Side-chain changes in a nanobody against an HNH endonuclease

Target, an HNH endonuclease: MYKILNAQKTAANRLGVTIKPSRLKNKKLDVFKKGVKVASIGDIRYNDFHIYRKLEREGKVPKGTANERRNLYKLRHNQECRAKGTPGFYACNILW

Starting nanobody, numbered sequentially rather than by an antibody scheme: QVQLQESGGGLVQAGGSLRLSCTTSGFTFRLYVMSWFRQAPGEEREFVGEIGAHGRITRYADSVKGRFTISRDNAKNTFYLQMNSLKTEDTAVYYCARSEWPGVPPGLLNTYDPWGQGTQVTVSS

All structures and binding changes described here are computed predictions, not measurements.

Q: Could V33H weaken the interaction with the target?

A: Yes, it is predicted to, so the starting design remains the baseline. In the binder's CDR1, V33 rests against target R69. With histidine there, no reliable binding arrangement emerges. The larger, more polar ring may fit poorly beside the arginine.

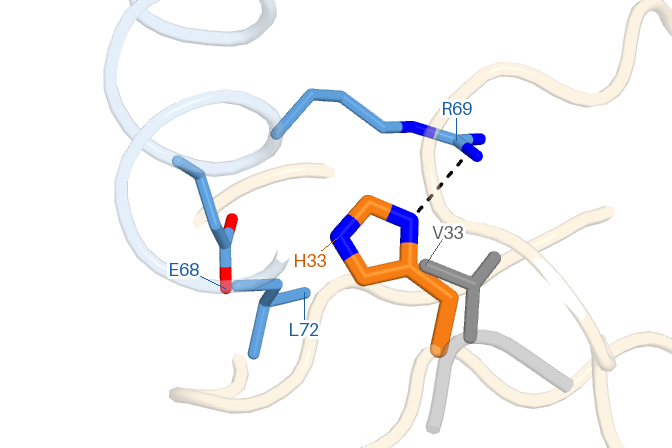
V33H near target E68, R69 and L72, with the old side chain in gray, the new one in orange and target residues in blue. Throughout, dashed lines are the polar contacts of just the one model drawn; some don't hold up in repeat predictions, and the text doesn't count them.

Q: In which direction does affinity move with E100V?

A: Downward, in the prediction. E100 in CDR3 makes a backbone hydrogen bond to target R76, and the valine variant cannot be placed with confidence. A backbone bond need not depend on the side chain, so the cause may be valine's branching reshaping the loop, or the loss of negative charge near an arginine.

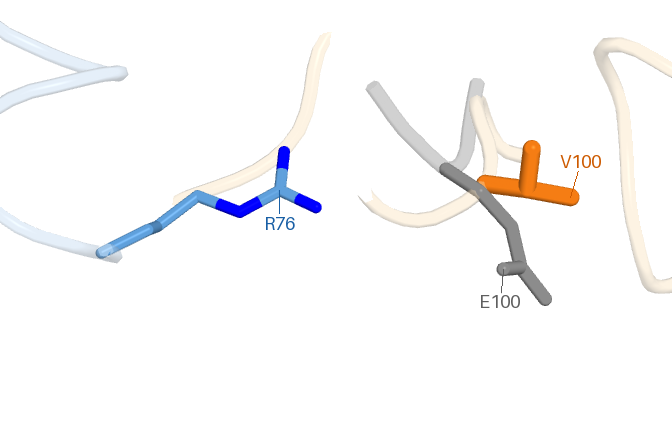
E100V laid onto the earlier design's pose, with target R76.

Q: Does Y32W+I57K damage binding to the target?

A: It does; modelled binding suffers. Binder Y32 lies against target R76, while I57 in CDR2 covers target P62, G64 and E68. The variant has no dependable pose. Tryptophan may be too bulky, or lysine a poor substitute for a compact nonpolar group, but their effects cannot be separated.

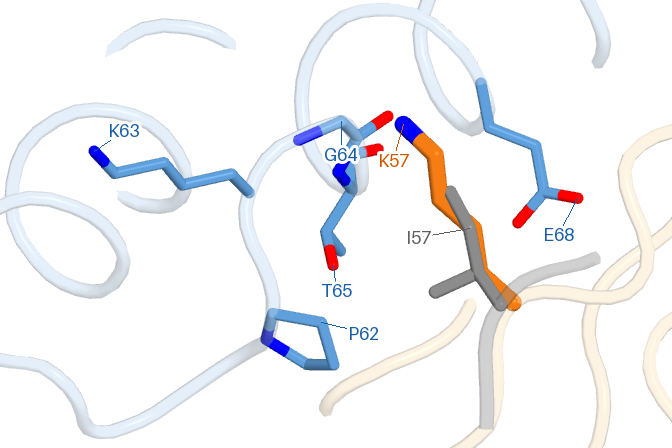
I57K laid onto the earlier design's pose, with target P62, K63, G64, T65 and E68.

Q: Could W101Y weaken the interaction?

A: Unlikely; it is expected to strengthen it, and this variant becomes the baseline. The CDR3 tryptophan touches target Y46 and H77. Tyrosine keeps Y46, exchanges H77 for target Y73 and W96, and hydrogen bonds to W96. Elsewhere, binder L31 gains contact with target R76, while binder P102 and L108 lose their packing against target R69 and Y46, respectively. The slimmer ring with its polar tip seems better suited to this aromatic cluster.

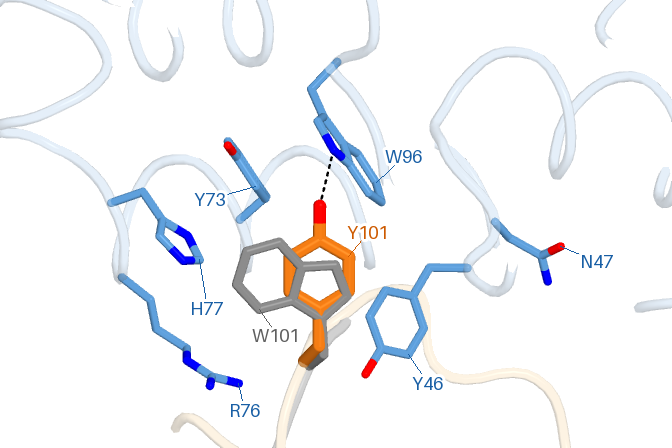
W101Y among target Y46, N47, Y73, R76, H77 and W96.

Q: Which way does affinity move with G103S+L108S?

A: Sharply downward, as computed. Binder G103 and target N47 share a hydrogen bond between their backbones, and binder L108 leans on target R45. No convincing complex forms with the serines. One adds a side chain where the backbones meet and the other removes nonpolar surface, so either could be responsible.

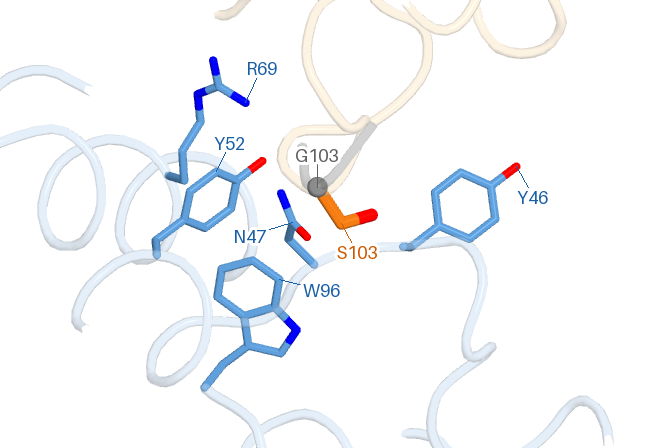
G103S with target Y46, N47, Y52, R69 and W96.

Q: Is binding damaged by P102I+G103P?

A: It is; predicted binding suffers badly. Binder P102 sits against target L72, Y73 and R76, and its backbone hydrogen bonds to target Y52 and R69. The variant's placement is uncertain. Moving the rigid proline along by one position probably reshapes this turn of CDR3, and it also leaves residue 103 without a backbone NH.

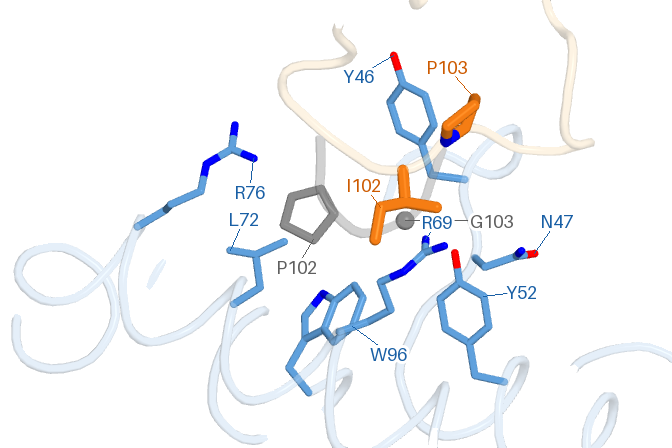
P102I+G103P laid onto the earlier design's pose, with target residues including N47, Y52, R69 and L72.

Q: Where does affinity go with A53G+S99N?

A: Far lower, according to the prediction. A53 in CDR2 touches target L72 and makes a backbone hydrogen bond to target E68, whereas S99 in CDR3 only grazes target R76. The variant finds no trustworthy pose. Glycine removes a packing methyl and may loosen its loop, and asparagine may crowd its neighbours, but neither is tested alone.

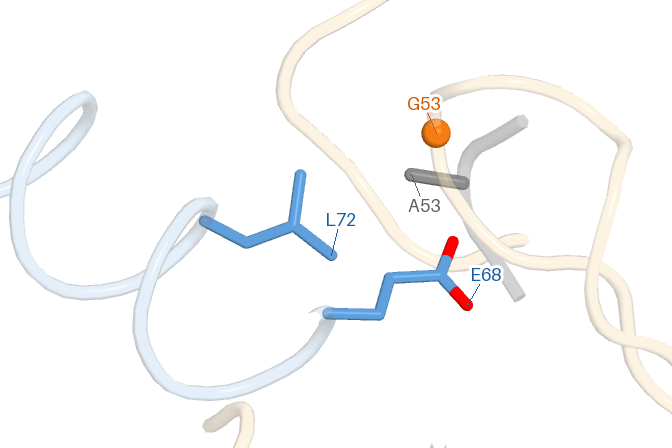
A53G beside target E68 and L72.

Q: Could I57F+E100Y weaken the interaction?

A: Yes, a large weakening is expected. The mutations alter the binder's isoleucine on target P62, G64 and E68 and its glutamate beside target R76, and no reliable complex results. Either aromatic ring may be too large. As with E100V, a negative charge is also lost, which could matter on this arginine-rich surface.

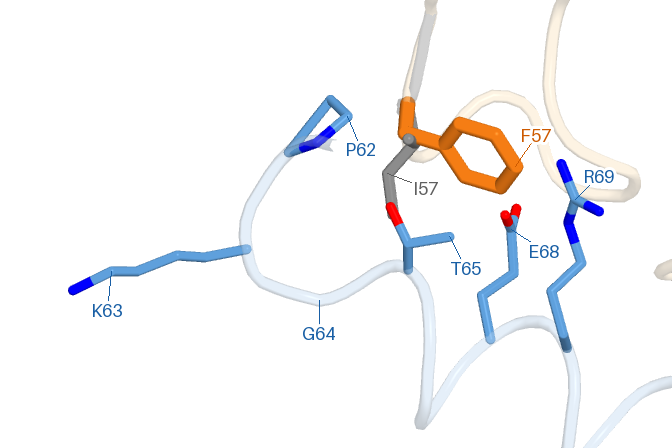
I57F laid onto the earlier design's pose, with target residues including P62, G64 and E68.

Q: Does T111A damage binding?

A: It doesn't; predicted binding improves greatly, and T111A joins W101Y in the baseline. T111 in CDR3 presses against target Y46, while alanine only brushes it, and binder L108 regains its contact with that tyrosine. A smaller side chain may let the loop settle more closely around Y46, though the contacts alone hardly explain so large a gain.

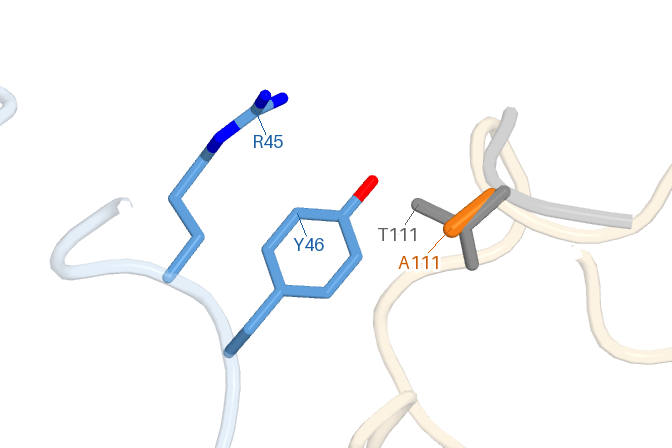
T111A beside target R45 and Y46.

Q: In which direction does affinity move with L108K?

A: Steeply downward, as modelled. Binder L108 spans target R45 and Y46. Lysine still touches R45, but it loses Y46 and brings a positive charge close to the arginine. Repulsion and lost nonpolar packing probably outweigh the contact that binder P105 gains with Y46.

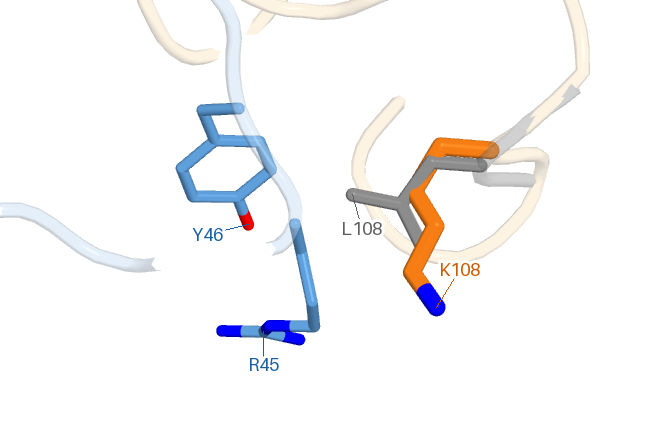
L108K beside target R45 and Y46.

Q: Does G52R+Y101M harm binding to the target?

A: It does; computed binding falls a long way. Binder G52 lies just within reach of target E68, and binder Y101 nestles among target Y46, Y73 and W96. The variant has no well-defined pose. Arginine could in principle pair with E68 but may lack room, while methionine gives up both the aromatic ring and the hydroxyl available for bonding to W96.

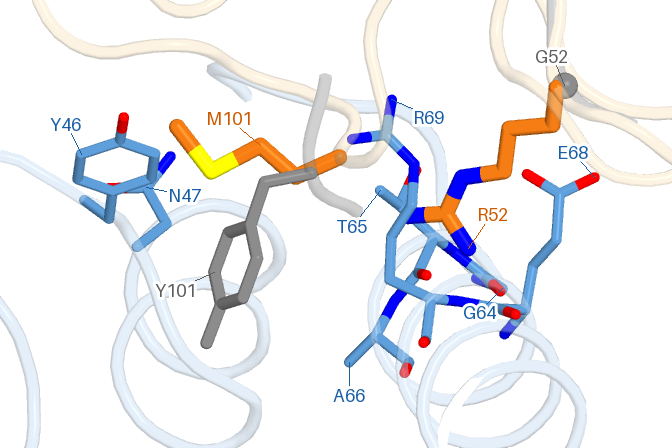
G52R+Y101M laid onto the earlier design's pose, with target residues including Y46, N47, E68 and R69.

Q: Could G107D weaken the interaction?

A: Unlikely; predicted binding stays similar, and the baseline keeps its glycine. Neither residue makes a lasting contact with the target from this CDR3 position. An added negative charge seems to offer little when it has no partner within reach.

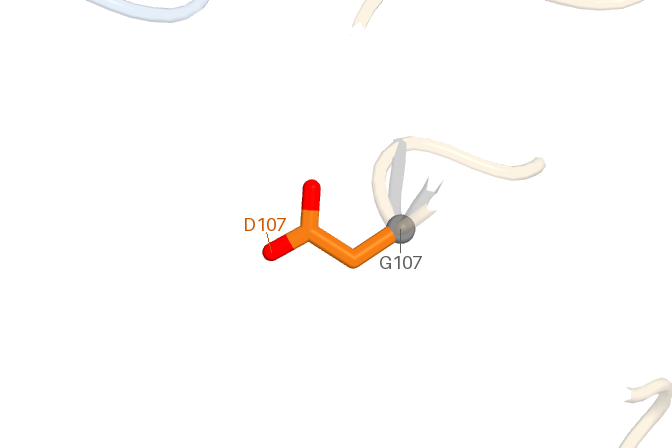
G107D, with no target residue close enough to be drawn.

Q: Which way does affinity move with P102A?

A: Strongly downward, in the prediction. Alanine keeps the backbone hydrogen bonds to target Y52 and R69 and the contact with Y73, but it loses target L72 and R76 while picking up W96. Binder Y101 also loses its packing on Y73 and its hydrogen bond to W96, and binder L31 leaves target L75. The proline ring thus appears both to supply packing and to hold its neighbour in place.

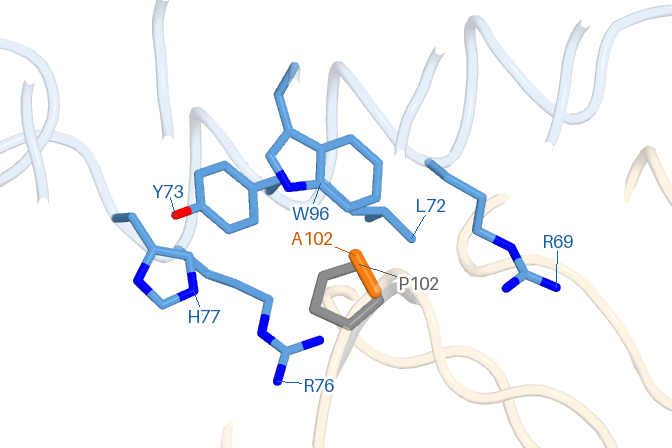
P102A among target R69, L72, Y73, R76, H77 and W96.

Q: Is binding damaged by G103A?

A: It is; binding is expected to suffer. The backbone hydrogen bond with target N47 survives, and the new methyl touches target N47 and W96. However, binder Y101 loses both its packing and its hydrogen bond with W96. Binder L31 also parts from target R76, while binder I57 gains target T65. Even a methyl here seems to displace more useful interactions than it adds.

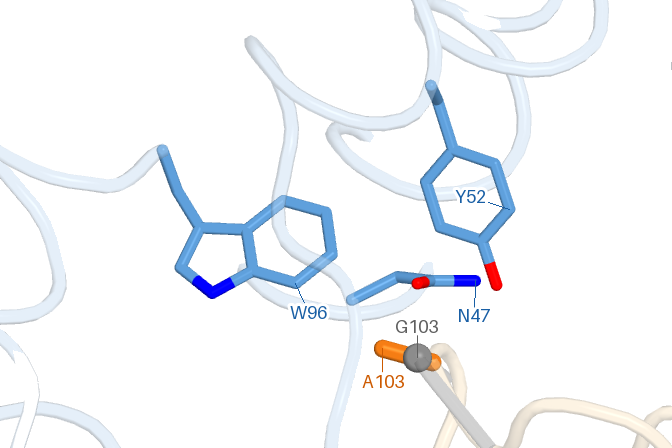
G103A with target N47, Y52 and W96.

Q: Could G52H weaken the interaction?

A: Yes, severely, according to the prediction. G52 in CDR2 makes only glancing contact with target E68, yet histidine leaves the binder without a dependable pose. Taken with the variant containing G52R, this suggests that the position has little room for a large side chain.

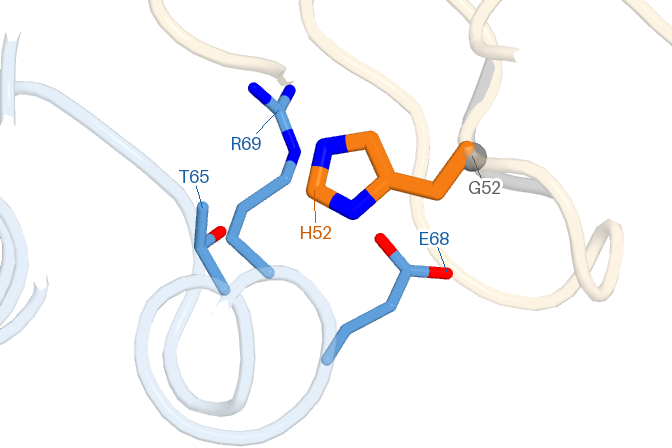
G52H laid onto the earlier design's pose, with target T65, E68 and R69.

Q: Where does affinity go with V33E+P102D?

A: Downward, as computed, even though binder E33 forms a salt bridge with target R69 and binder D102 forms one with target R76. Position 102 loses its backbone bond to R69 and its packing on target L72 and Y73, and the pose shifts. Binder L31 gains a backbone bond to R76 and binder H54 meets target E68 and L72, but binder I57, R59 and Y101 lose target P62, V61 and Y73, respectively. Matching charges apparently cannot repay the disturbed fit.

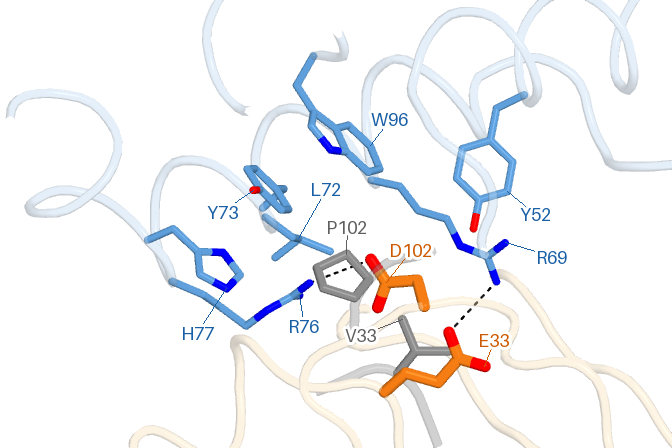
V33E+P102D with target residues including Y52, R69, L72, Y73 and R76.

Q: In which direction does affinity move with H54S+N110E?

A: Upward, as modelled, and both mutations enter the baseline. H54 in CDR2 scarcely reaches target E68, whereas serine hydrogen bonds to it. N110 in CDR3 has no consistent partner, whereas glutamate forms a salt bridge with target R45. Binder L31 also gains a backbone hydrogen bond to target R76. Each mutation adds a polar interaction where there is little to lose, which may explain the gain, but neither can be credited alone.

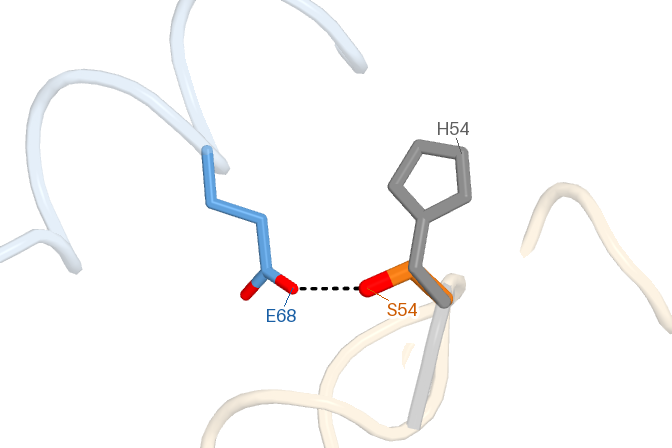
H54S beside target E68.

Q: Does R59S damage binding?

A: It doesn't; predicted binding is stable, and the baseline retains arginine. R59 in CDR2 lies against target V61, while serine touches the neighbouring P62 instead. One modest contact seems to replace another, suggesting that this target loop needs neither arginine's length nor its charge.

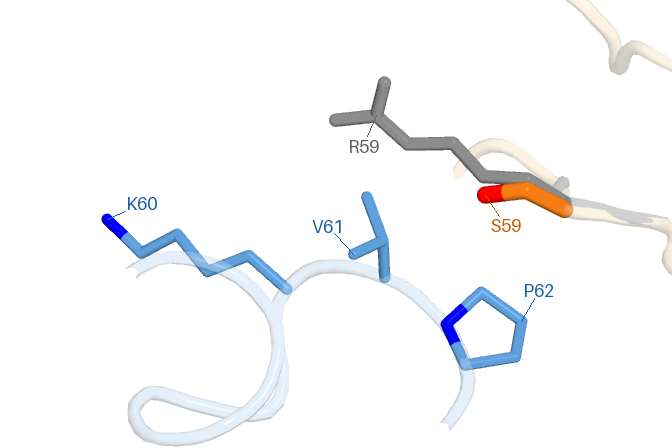
R59S with target K60, V61 and P62.

Q: Could G103I+V104W weaken the interaction?

A: Yes, it is predicted to weaken it greatly. Binder I103 touches target Y46 and makes a backbone bond to target Y52, but glycine's bond with target N47 is gone. Binder position 104 moves from target Y46 to target L55 and V61. Binder P102 gains packing on Y52 but loses target L72, Y73 and its bond to R69, while binder A53 gains a backbone bond to target E68. The added bulk probably levers CDR3 away from the target helix.

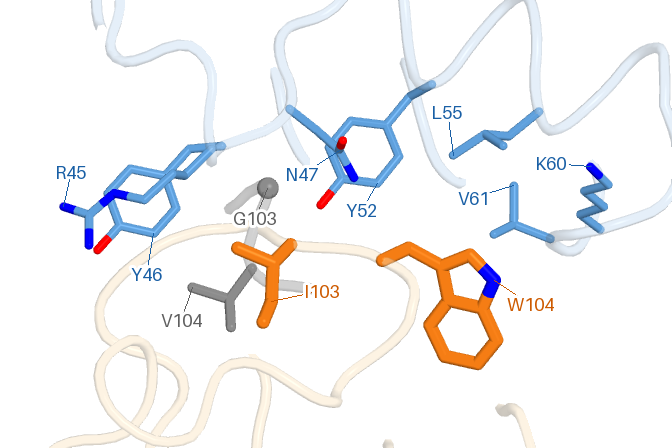
G103I+V104W, with the old binder laid onto the new pose and target residues including Y46, N47, Y52, L55 and V61.

Q: Which design ranks highest overall?

A: The one carrying H54S+W101Y+N110E+T111A. It is predicted to bind far better than the starting nanobody, and its interface is modelled with confidence.

Its sequence is: QVQLQESGGGLVQAGGSLRLSCTTSGFTFRLYVMSWFRQAPGEEREFVGEIGASGRITRYADSVKGRFTISRDNAKNTFYLQMNSLKTEDTAVYYCARSEYPGVPPGLLEAYDPWGQGTQVTVSS

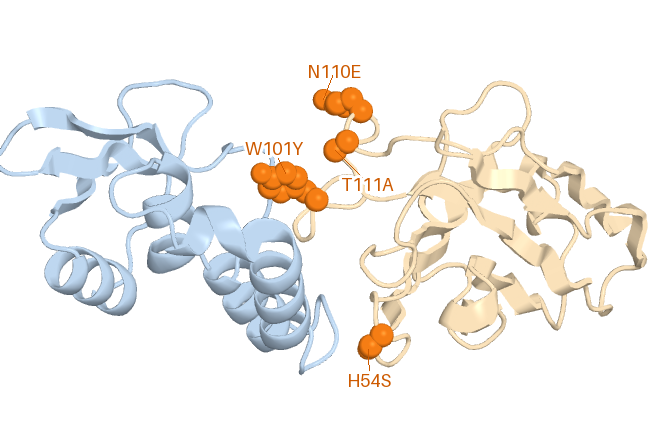
The whole final complex, with the target in pale blue, the binder in pale orange and side chains that differ from the start as orange spheres.

Q: What does this target want from a binder?

A: The predictions favor a closely fitted CDR3 built around Y101, P102 and G103. Tyrosine suits target Y46 and Y73. Proline covers target L72 and Y73 while its backbone bonds to Y52 and R69, and glycine meets the backbone of target N47 without crowding. Farther along the loop, they favor nonpolar L108 against target R45 and Y46, and a small alanine at 111 beside Y46.

Around this core, the highest-ranked design pairs binder E50 with target R69, binder E110 with target R45, and binder S54 with target E68, although S54 and E110 are supported only as a pair. Binder L31, Y32 and E100 gather around target R76. Compact nonpolar residues complete the fit, with binder V33 on target R69, A53 on target L72, and I57 on target P62, G64 and E68. Binder positions 59 and 107 tolerate the substitutions tried.

The predictions argue against bulk at binder position 52, a side chain at 103, replacing P102, histidine at 33, valine at 100, and positive charge at 108 beside target R45. Acidic groups look most useful where they reach a target arginine without sacrificing existing packing or the shape of the loop.